Antibody variants against the SUI1 domain of human density-regulated protein

A lysine near the end of a helix marked this site on the SUI1 domain of human density-regulated protein: the starting antibody laid an aromatic ring against it and hydrogen-bonded directly to its backbone. Nothing was measured here, and all structures and outcomes came from computational prediction.

Target sequence: VTIAKIPRAKKKYVTRVCGLATFEIDLKEAQRFFAQKFSCGASVTGEDEIIIQGDFTDDIIDVIQEKW

Starting antibody Fv: VH: EVQLLESGGGLVQPGGSLRLSCAASGFTFSSKKMSWVRQAPGKGLEWVSSIHENGDRIYYADSVKGRFTISRDNSKNTLYLQMNSLRAEDTAVYYCARSGKGGGGTYVPLAVWGQGTTVTVSS VL: QAVLTQPASLSASPGASASLTCTLRSGLDVSFFAIYWYQQKPGSPPQYLLRYGSDSNKQQGSGVPSRFSGSKDASANAGILLISGLQSEDEADYYCMISYALANVFGGGTKLTVL

This is the structural model for those sequences.
């Protein structure tokens, strides 16, 4: 699983999560999970890529393991 | 033995300030996320703030944003809560809490609790 | 609407079982959240009991008896703490908690009385 912080503007970021599909996680379900868990926008943007609105890079591994 | 010991509580007037401390021992302090949780007399638990291991991520409950500042000194194994512009509704027992396992392990954000220190905000 | 709702009180007999519920507000799906449970006795700090995400993703707190267990009722959108073989020392306040929007959110608590 690859996680990256991507700037959008001054102090505005998204978090890119790649690799969930290789663990057989349904990306649509993962999108819904992140959107609820972080109370933010999330989208599937590729075959194995989810974009989450906000900077969650330091929290997301624990959040993923809490669920999966 | 893991131990968390809060101090610095007391009686203060509205608009005043207090600084709480939580002395930690029996574990590697710098490897754990830390939190403050409060409980008003006769009421339930309310999470107040959390701080990550190296202090780079800090989160607050909406009820305290702008008035409270969480910090940590890993060289002294101590967690702090600076409380400014205190209000009557801030009256509570304040607990220090430590995370459990994290990273690749089973994460528990509020796994170990101290005994609490009492803050009373009253004229 | 509160994020988590717990009944204010519950009574059960020694030796019986108690089932404590923690209901998520509409718009939140209980299947997405691990439910953390805490016990608090009068005059004492809360103590972590267990977390339940699923049967394959759960954790018992250190020293917590196996008669305490977690589950979920998806149709009620609720987490459940089951206490079997009730003992008088189980009389306490019980709180549920979830991690939501980078905050830790507690329910209002249930006072369990063992009669």
């Amino acid at each position: 699983v690859t996680i990256a912080k991507i700037p959008r503007a001054k102090k505005k970021y998204v978090t890119r999560v790649c690799g969930l599909a290789t663990f057989e996680i349904d990306l649509k379900e993962a999108q819904r999970f992140f959107a609820q868990k972080f109370s933010c926008g999330a989208s599937v943007t590729g075959e194995d890529e989810i974009i989450i609105q906000g900077d969650f890079t330091d929290d997301i591994i624990d959040v993923i393991q809490e669920k999966w | 033995e893991v131990q968390l010991l809060e101090s610095g509580g007391g009686l203060v007037q509205p608009g005043g300030s207090l600084r709480l401390s939580c002395a930690a021992s029996g574990f590697t302090f710098s490897s754990k996320k830390m939190s403050w949780v409060r409980q008003a007399p006769g009421k339930g638990l309310e999470w107040v703030s959390s701080i990550h291991e190296n202090g780079d991520r800090i989160y607050y409950a909406d009820s305290v944003k702008g008035r409270f500042t969480i910090s940590r000194d890993n060289s002294k194994n101590t967690l702090y809560l600076q409380m400014n512009s205190l209000r009557a509704e801030d009256t509570a027992v304040y607990y220090c809490a430590r995370s459990g396992k994290g990273g690749g392990g089973t994460y528990v954000p509020l796994a170990v609790w101290g005994q609490g220190t009492t803050v009373t905000v009253s004229s | 609407q509160a994020v988590l709702t717990q009944p204010a009180s519950l009574s059960a007999s020694p030796g019986a079982s108690a089932s404590l519920t923690c209901t998520l507000r509409s718009g939140l799906d209980v299947s997405f959240f691990a439910i953390y449970w805490y016990q608090q006795k009068p005059g004492s700090p809360p103590q972590y009991l267990l977390r339940y995400g699923s049967d394959s993703n759960k954790q018992q707190g250190s020293g917590v008896p196996s008669r305490f267990s977690g589950s979920k009722d998806a149709s009620a959108n609720a987490g459940i703490l089951l206490i079997s073989g009730l003992q008088s020392e189980d009389e306490a306040d019980y709180y549920c908690m979830i991690s939501y929007a980078l905050a830790n959110v507690f329910g209002g608590g249930t006072k369990l009385t063992v009669l």

Residues were numbered sequentially along each chain, without an antibody numbering scheme. The lysine was target K37. The light chain covered its helix from R32 onward and also reached target F56 and Q65 to K67, while the heavy chain faced an acidic patch formed by target D55, D58, D59 and D62.

The first variant, light-chain Y36->H, replaced a tyrosine that lay against target E66 and hydrogen-bonded to it. Predicted affinity was about the same, and the starting design was retained. The histidine made no steady contact, but the backbone of light-chain A34 gained a hydrogen bond to E66, which may have offset the loss.

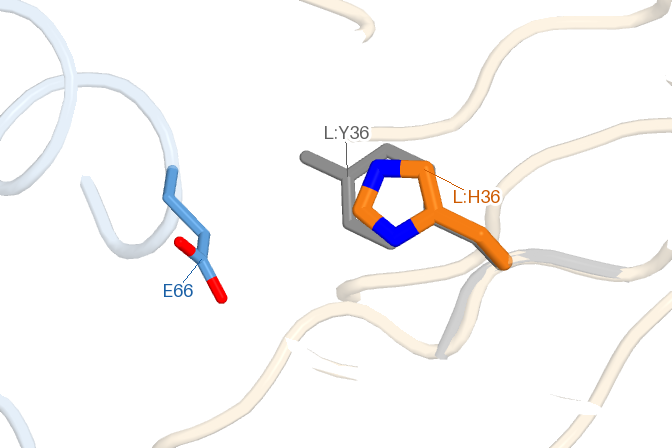
Light-chain Y36->H beside target E66, with the old side chain in gray, the new one in orange and the target in blue. In every panel, a dashed line is a polar contact in that particular model; the text goes by what most predictions agree on, which may be fewer bonds.

Light-chain G27->H added a side chain in CDR-L1, where glycine had only grazed target Q36. The predicted effect was neutral, so glycine stayed. The new residue bonded to Q36 through its backbone, an interaction that did not call for an imidazole ring.

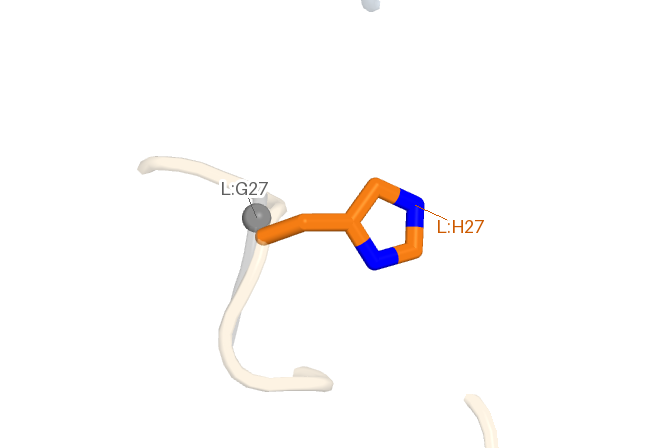
Light-chain G27->H, with no target residue near enough to draw.

In CDR-H2, heavy-chain H52->R changed a histidine that rested on target D58 and hydrogen-bonded to D59. This variant came out slightly ahead in the prediction and became the best design so far. Arginine still lay against D58 and now bonded to its backbone. A long, positively charged side chain probably suited the acidic loop better than a mostly neutral histidine.

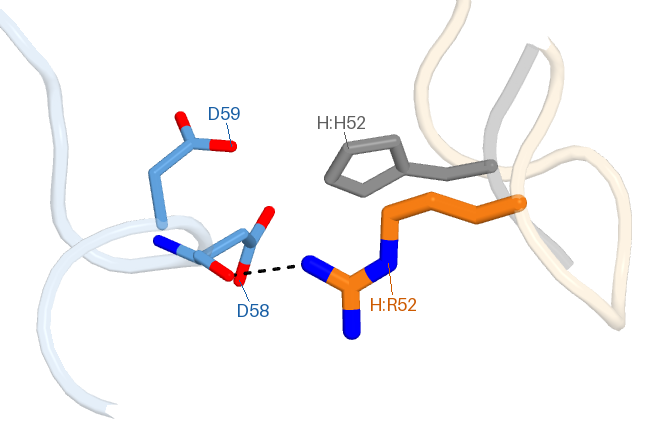
Heavy-chain H52->R with target D58 and D59.

Light-chain L102->Y altered a CDR-L3 leucine nestled against target F38, F56 and D59. Predicted affinity was far lower, and the mutation was dropped. The complex could not be modelled with confidence, leaving no new contacts to interpret. One possibility was that the larger, more polar tyrosine did not fit beside the target's phenylalanines.

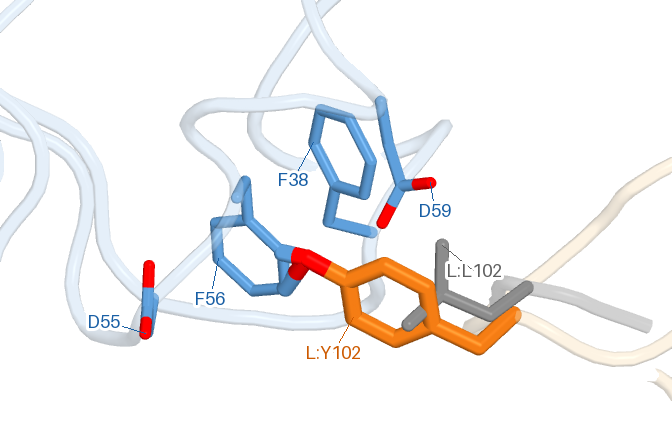
Light-chain L102->Y with target F38, D55, F56 and D59.

Heavy-chain T106->K changed a CDR-H3 threonine that had no stable contact with the target. The result was a slightly better predicted binder, which was carried forward. Lysine found no stable partner either, so contacts did not explain the gain, although longer-range attraction to the acidic surface was plausible.

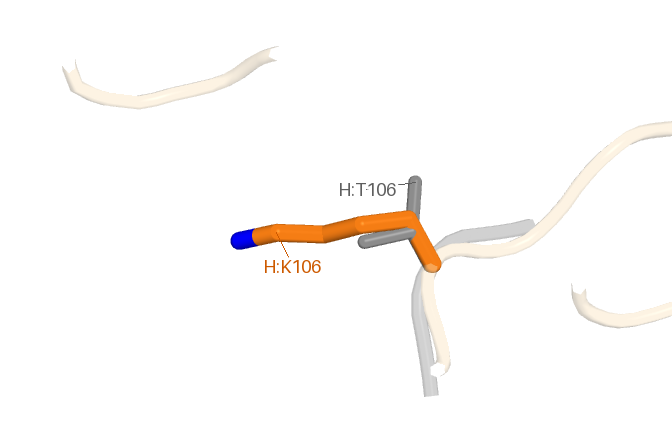
Heavy-chain T106->K, with no target residue within drawing range.

Light-chain F33->D put a carboxylate in place of the CDR-L1 ring lying across target Q36 and K37. The predicted effect was negative, and phenylalanine was kept. Aspartate formed a hydrogen bond to Q36 and a salt bridge with K37, but light-chain Y100 lost its packing against target Q36 and S39. The new polar pairs, which must compete with water, apparently could not replace the surface covered by the ring.

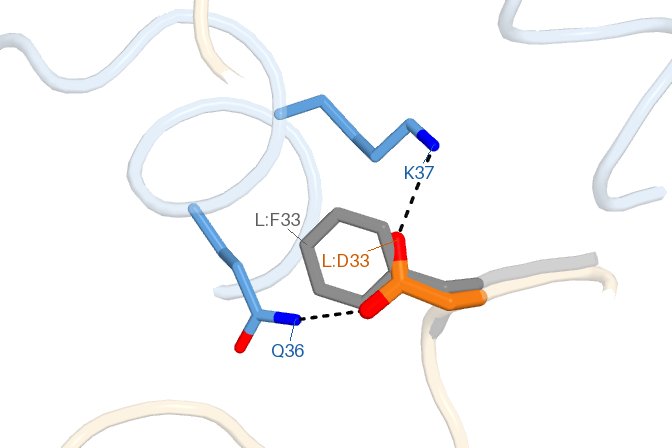
Light-chain F33->D with target Q36 and K37.

Light-chain Y100->F removed the hydroxyl from a CDR-L3 tyrosine touching target Q36 and S39. Predicted affinity hardly moved, and tyrosine remained. Phenylalanine kept the contact with S39 though not with Q36, suggesting that the hydroxyl contributed little overall.

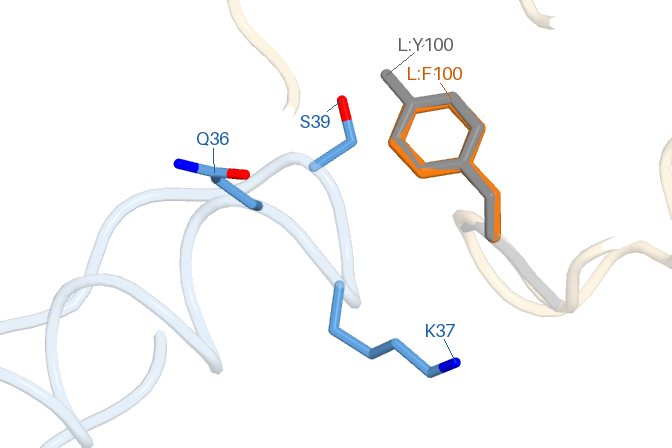
Light-chain Y100->F with target Q36, K37 and S39.

Heavy-chain R52->K exchanged the arginine that, in the best design so far, touched target D58, bonded to its backbone and formed salt bridges with D59 and D62. The two designs were about level in the prediction, so arginine stayed. Lysine preserved the backbone bond and the D59 salt bridge. A flexible cation of either kind seemed to serve here.

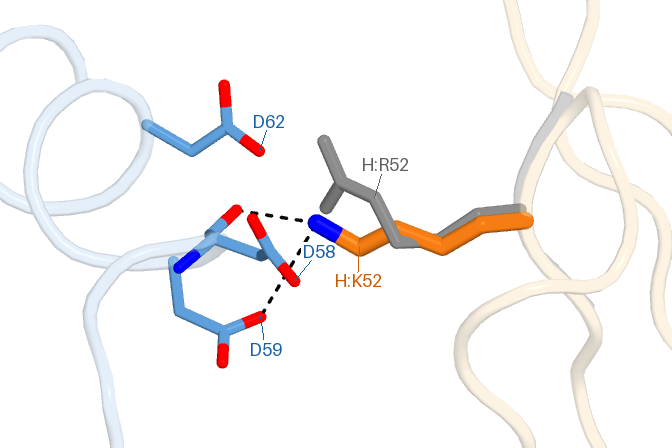
Heavy-chain R52->K with target D58, D59 and D62.

Light-chain S99->D introduced an acid at a CDR-L3 position whose backbone hydrogen-bonded to target K37. There was no appreciable change in predicted affinity, and the variant was set aside. The backbone bond survived, while the carboxylate sat near the like charge of target E66. Any repulsion was apparently small or balanced elsewhere.

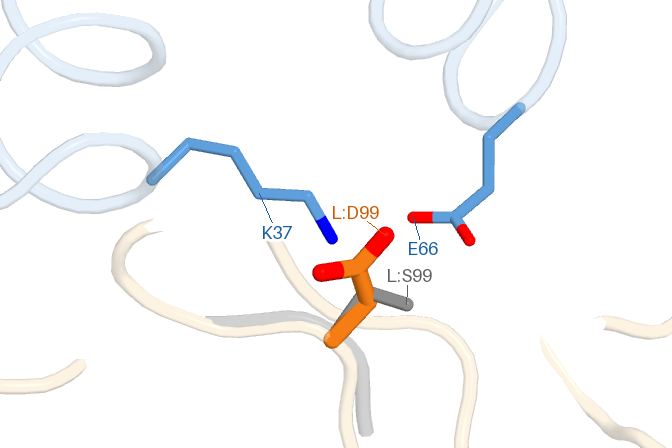
Light-chain S99->D with target K37 and E66.

Light-chain D29->H replaced a CDR-L1 aspartate that formed a salt bridge with target R32 and bonded through its backbone to Q36. This was a poorer predicted binder and was not kept. Histidine retained the backbone bond but lost the salt bridge. Neighbouring light-chain residues gained contacts with Q36, yet these seemingly did not make up for the missing charge pair.

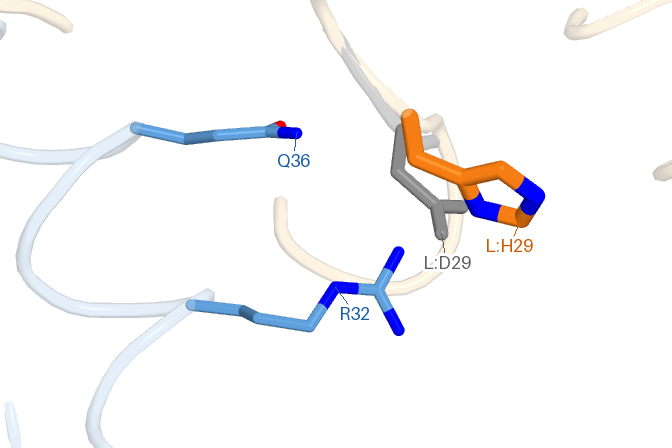
Light-chain D29->H with target R32 and Q36.

Light-chain A101->T enlarged the CDR-L3 alanine that was paired backbone to backbone with target K37. The variant came out behind in the prediction, so alanine stayed. Threonine held that bond and also touched target S39, but light-chain Y100 lost contact with target Q36, and light-chain N57 lost its bond to target K67. The branched side chain may have shifted the way the light chain sat.

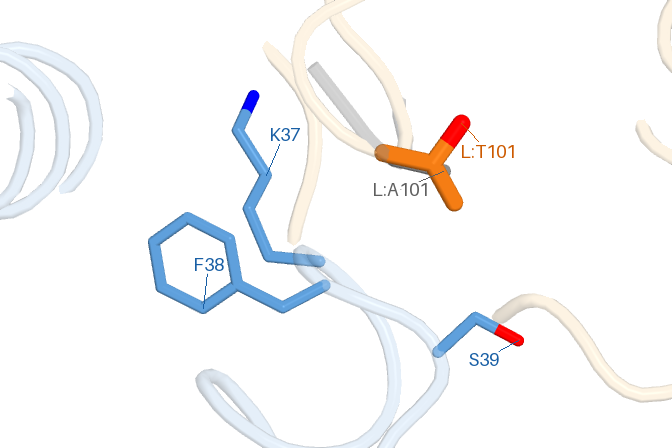
Light-chain A101->T with target K37, F38 and S39.

Light-chain L102->I swapped the leucine against target F38, F56 and D59 for its isomer. Predicted affinity was lower, and leucine was retained. Isoleucine reached the same residues, so its partners alone did not account for the drop. Together with the tyrosine result, this suggested a patch sensitive to side-chain shape, where hydrophobicity was not enough.

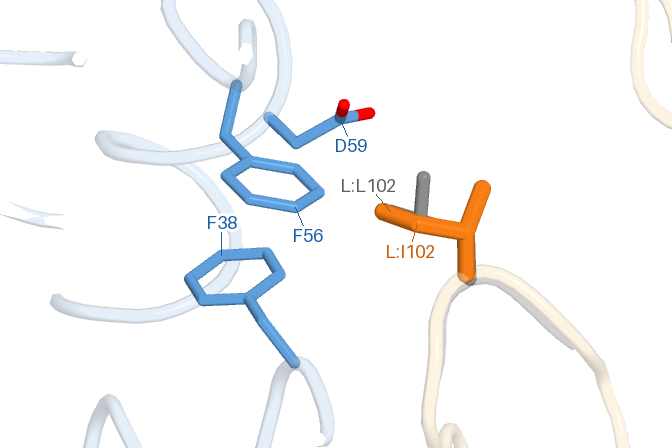
Light-chain L102->I with target F38, F56 and D59.

The next variant combined heavy-chain R57->K with light-chain R51->H/Y100->W. Heavy-chain R57 had lain against target D58 and formed salt bridges with D55 and D58. In the light chain, framework R51 had only brushed target Q65 and E66, and Y100 had rested on target Q36 and S39. The predicted effect was negative, and none of the mutations was kept. Lysine preserved the salt bridges, histidine had no steady contact, and tryptophan lay against K37 and S39 while bonding to the Q36 backbone. Light-chain Y36 and N57 lost hydrogen bonds to target E66 and K67, respectively, but the decline could not be assigned to any one mutation.

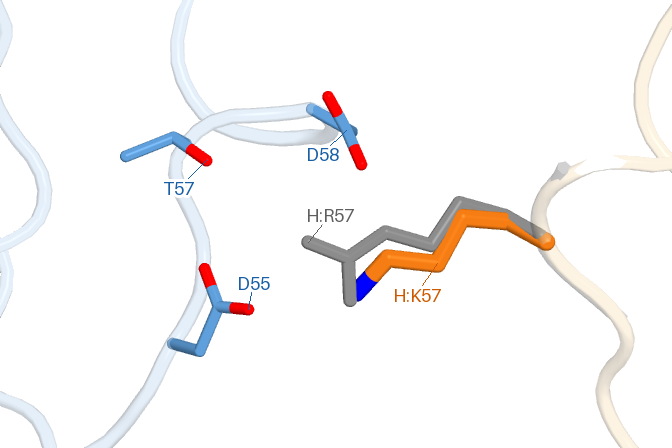
Heavy-chain R57->K with target D55, T57 and D58.

Light-chain N57->Y replaced a CDR-L2 asparagine that hydrogen-bonded to the backbone of target E66 and K67. The variant fell behind in the prediction and was discarded. Tyrosine leaned on E66 without making those bonds, and heavy-chain contacts with the acidic loop were rearranged. A compact amide was probably better suited to this stretch of target backbone than a bulky ring.

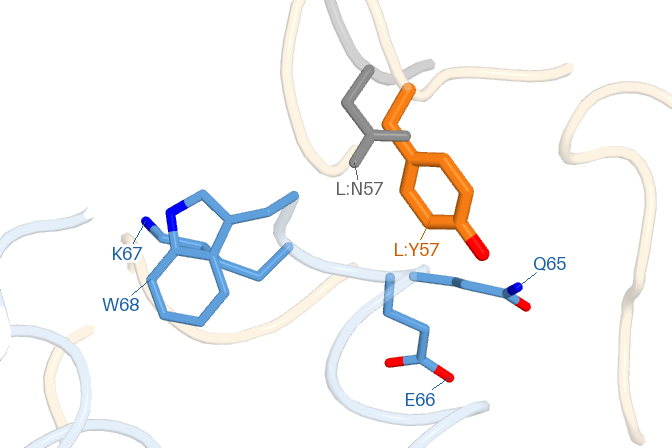
Light-chain N57->Y with target Q65, E66, K67 and W68.

Heavy-chain L110->G was then combined with light-chain G53->F/S99->D. Neither the leucine nor the light-chain glycine had touched the target consistently, while the serine's backbone had bonded to target K37. Predicted affinity was slightly higher, making this the best design so far. Light-chain F53 now lay against target E66 and K67, light-chain D99 kept the backbone bond, and heavy-chain G110 had no steady contact. Heavy-chain K106 gained a bond to the backbone of target Q65, while heavy-chain R52 lost its salt bridges. Since S99->D alone had been neutral, the new aromatic contact was a plausible contributor, but no variant isolated it.

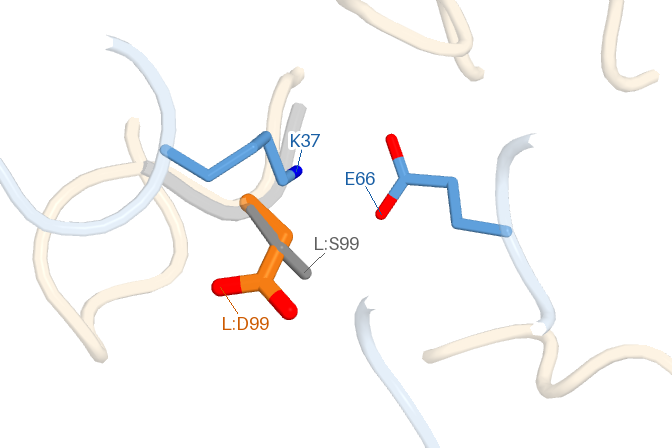
Light-chain S99->D with target K37 and E66.

Heavy-chain Y59->K changed a CDR-H2 tyrosine that touched and hydrogen-bonded to target D59. The prediction was essentially unchanged, and tyrosine stayed. Lysine formed a salt bridge with that aspartate, and heavy-chain R57 switched its own salt bridge from target D58 to D59, while heavy-chain R52 let go of D58. Gains at one aspartate appeared to cancel losses at the other.

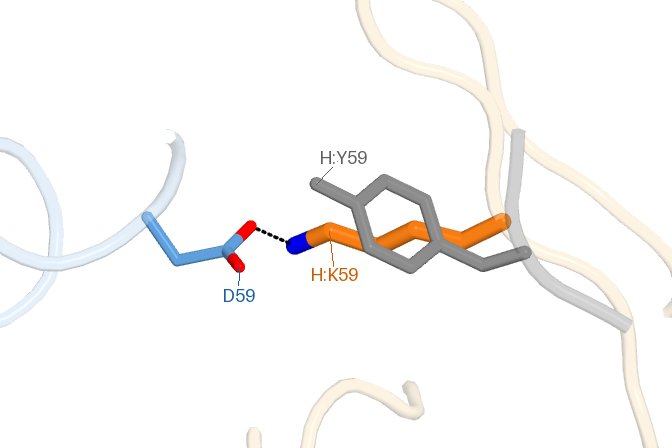
Heavy-chain Y59->K with target D59.

Heavy-chain R57->L removed the charge from a residue that lay against target D58 and formed a salt bridge with it. This gave a poorer predicted binder, so arginine was retained. Leucine still touched D58 but could not pair with its charge, and the salt bridge from heavy-chain K33 to target D62 also disappeared. Nonpolar contact alone seemed insufficient on this acidic surface.

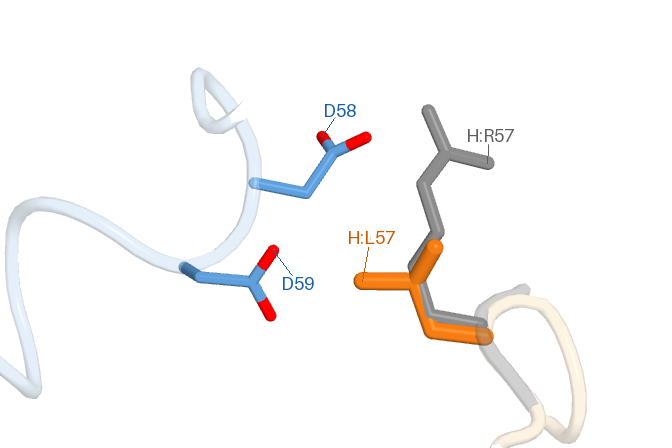
Heavy-chain R57->L with target D58 and D59.

Heavy-chain D56->R reversed the charge of a CDR-H2 aspartate that had no steady target contact in the best design so far, although it had started out near target D58. Predicted affinity was higher, and the mutation was adopted. Arginine had no steady partner either, but heavy-chain R52 regained its salt bridge with target D62. The likely reason was a better electrostatic match between the whole loop and the acidic patch.

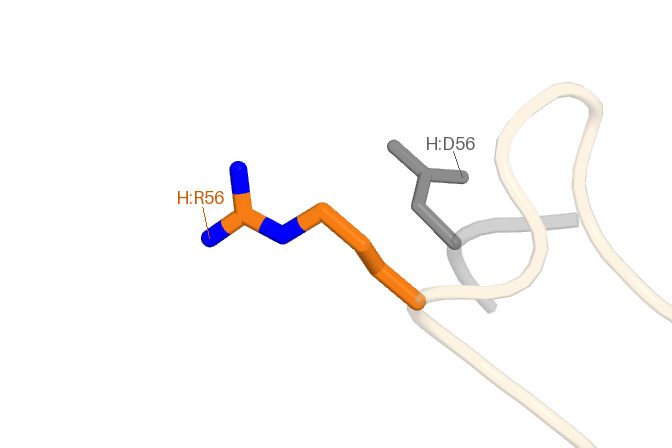
Heavy-chain D56->R, with no target residue close enough to show.

That variant was the best overall, carrying heavy-chain H52->R/D56->R/T106->K/L110->G and light-chain G53->F/S99->D. It came out far ahead of the starting design in the prediction, with moderate confidence in the modelled interface.

Final antibody Fv: VH: EVQLLESGGGLVQPGGSLRLSCAASGFTFSSKKMSWVRQAPGKGLEWVSSIRENGRRIYYADSVKGRFTISRDNSKNTLYLQMNSLRAEDTAVYYCARSGKGGGGKYVPGAVWGQGTTVTVSS VL: QAVLTQPASLSASPGASASLTCTLRSGLDVSFFAIYWYQQKPGSPPQYLLRYFSDSNKQQGSGVPSRFSGSKDASANAGILLISGLQSEDEADYYCMIDYALANVFGGGTKLTVL

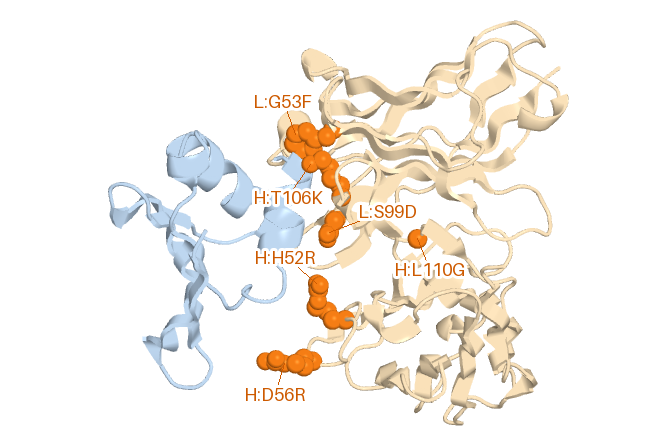
The final complex, with the target in pale blue, the antibody in pale orange and side chains differing from the start as orange spheres.

Opposite target D55, D58, D59 and D62, the predictions favored positive charge on the heavy chain: arginine or lysine at 52, arginine at 57, and basic residues at 56 and 106, which helped even without steady contacts of their own. Extra charge was not always a gain, as lysine only matched tyrosine at heavy-chain 59.

On the light chain, the predictions favored an acid at 29 for target R32, a phenylalanine at 33 across target Q36 and K37, a small alanine at 101 beside the K37 backbone, leucine at 102 against target F38 and F56, and asparagine at 57 for the backbone of target E66 and K67. Tyrosine or phenylalanine served at light-chain 100, while phenylalanine at light-chain 53 was supported only as part of a combination. The changes to avoid, by these predictions, were removing the charge at light-chain 29 or heavy-chain 57, trading the light-chain 33 ring for an acid, and adding bulk or altering branching at light-chain 57, 101 or 102.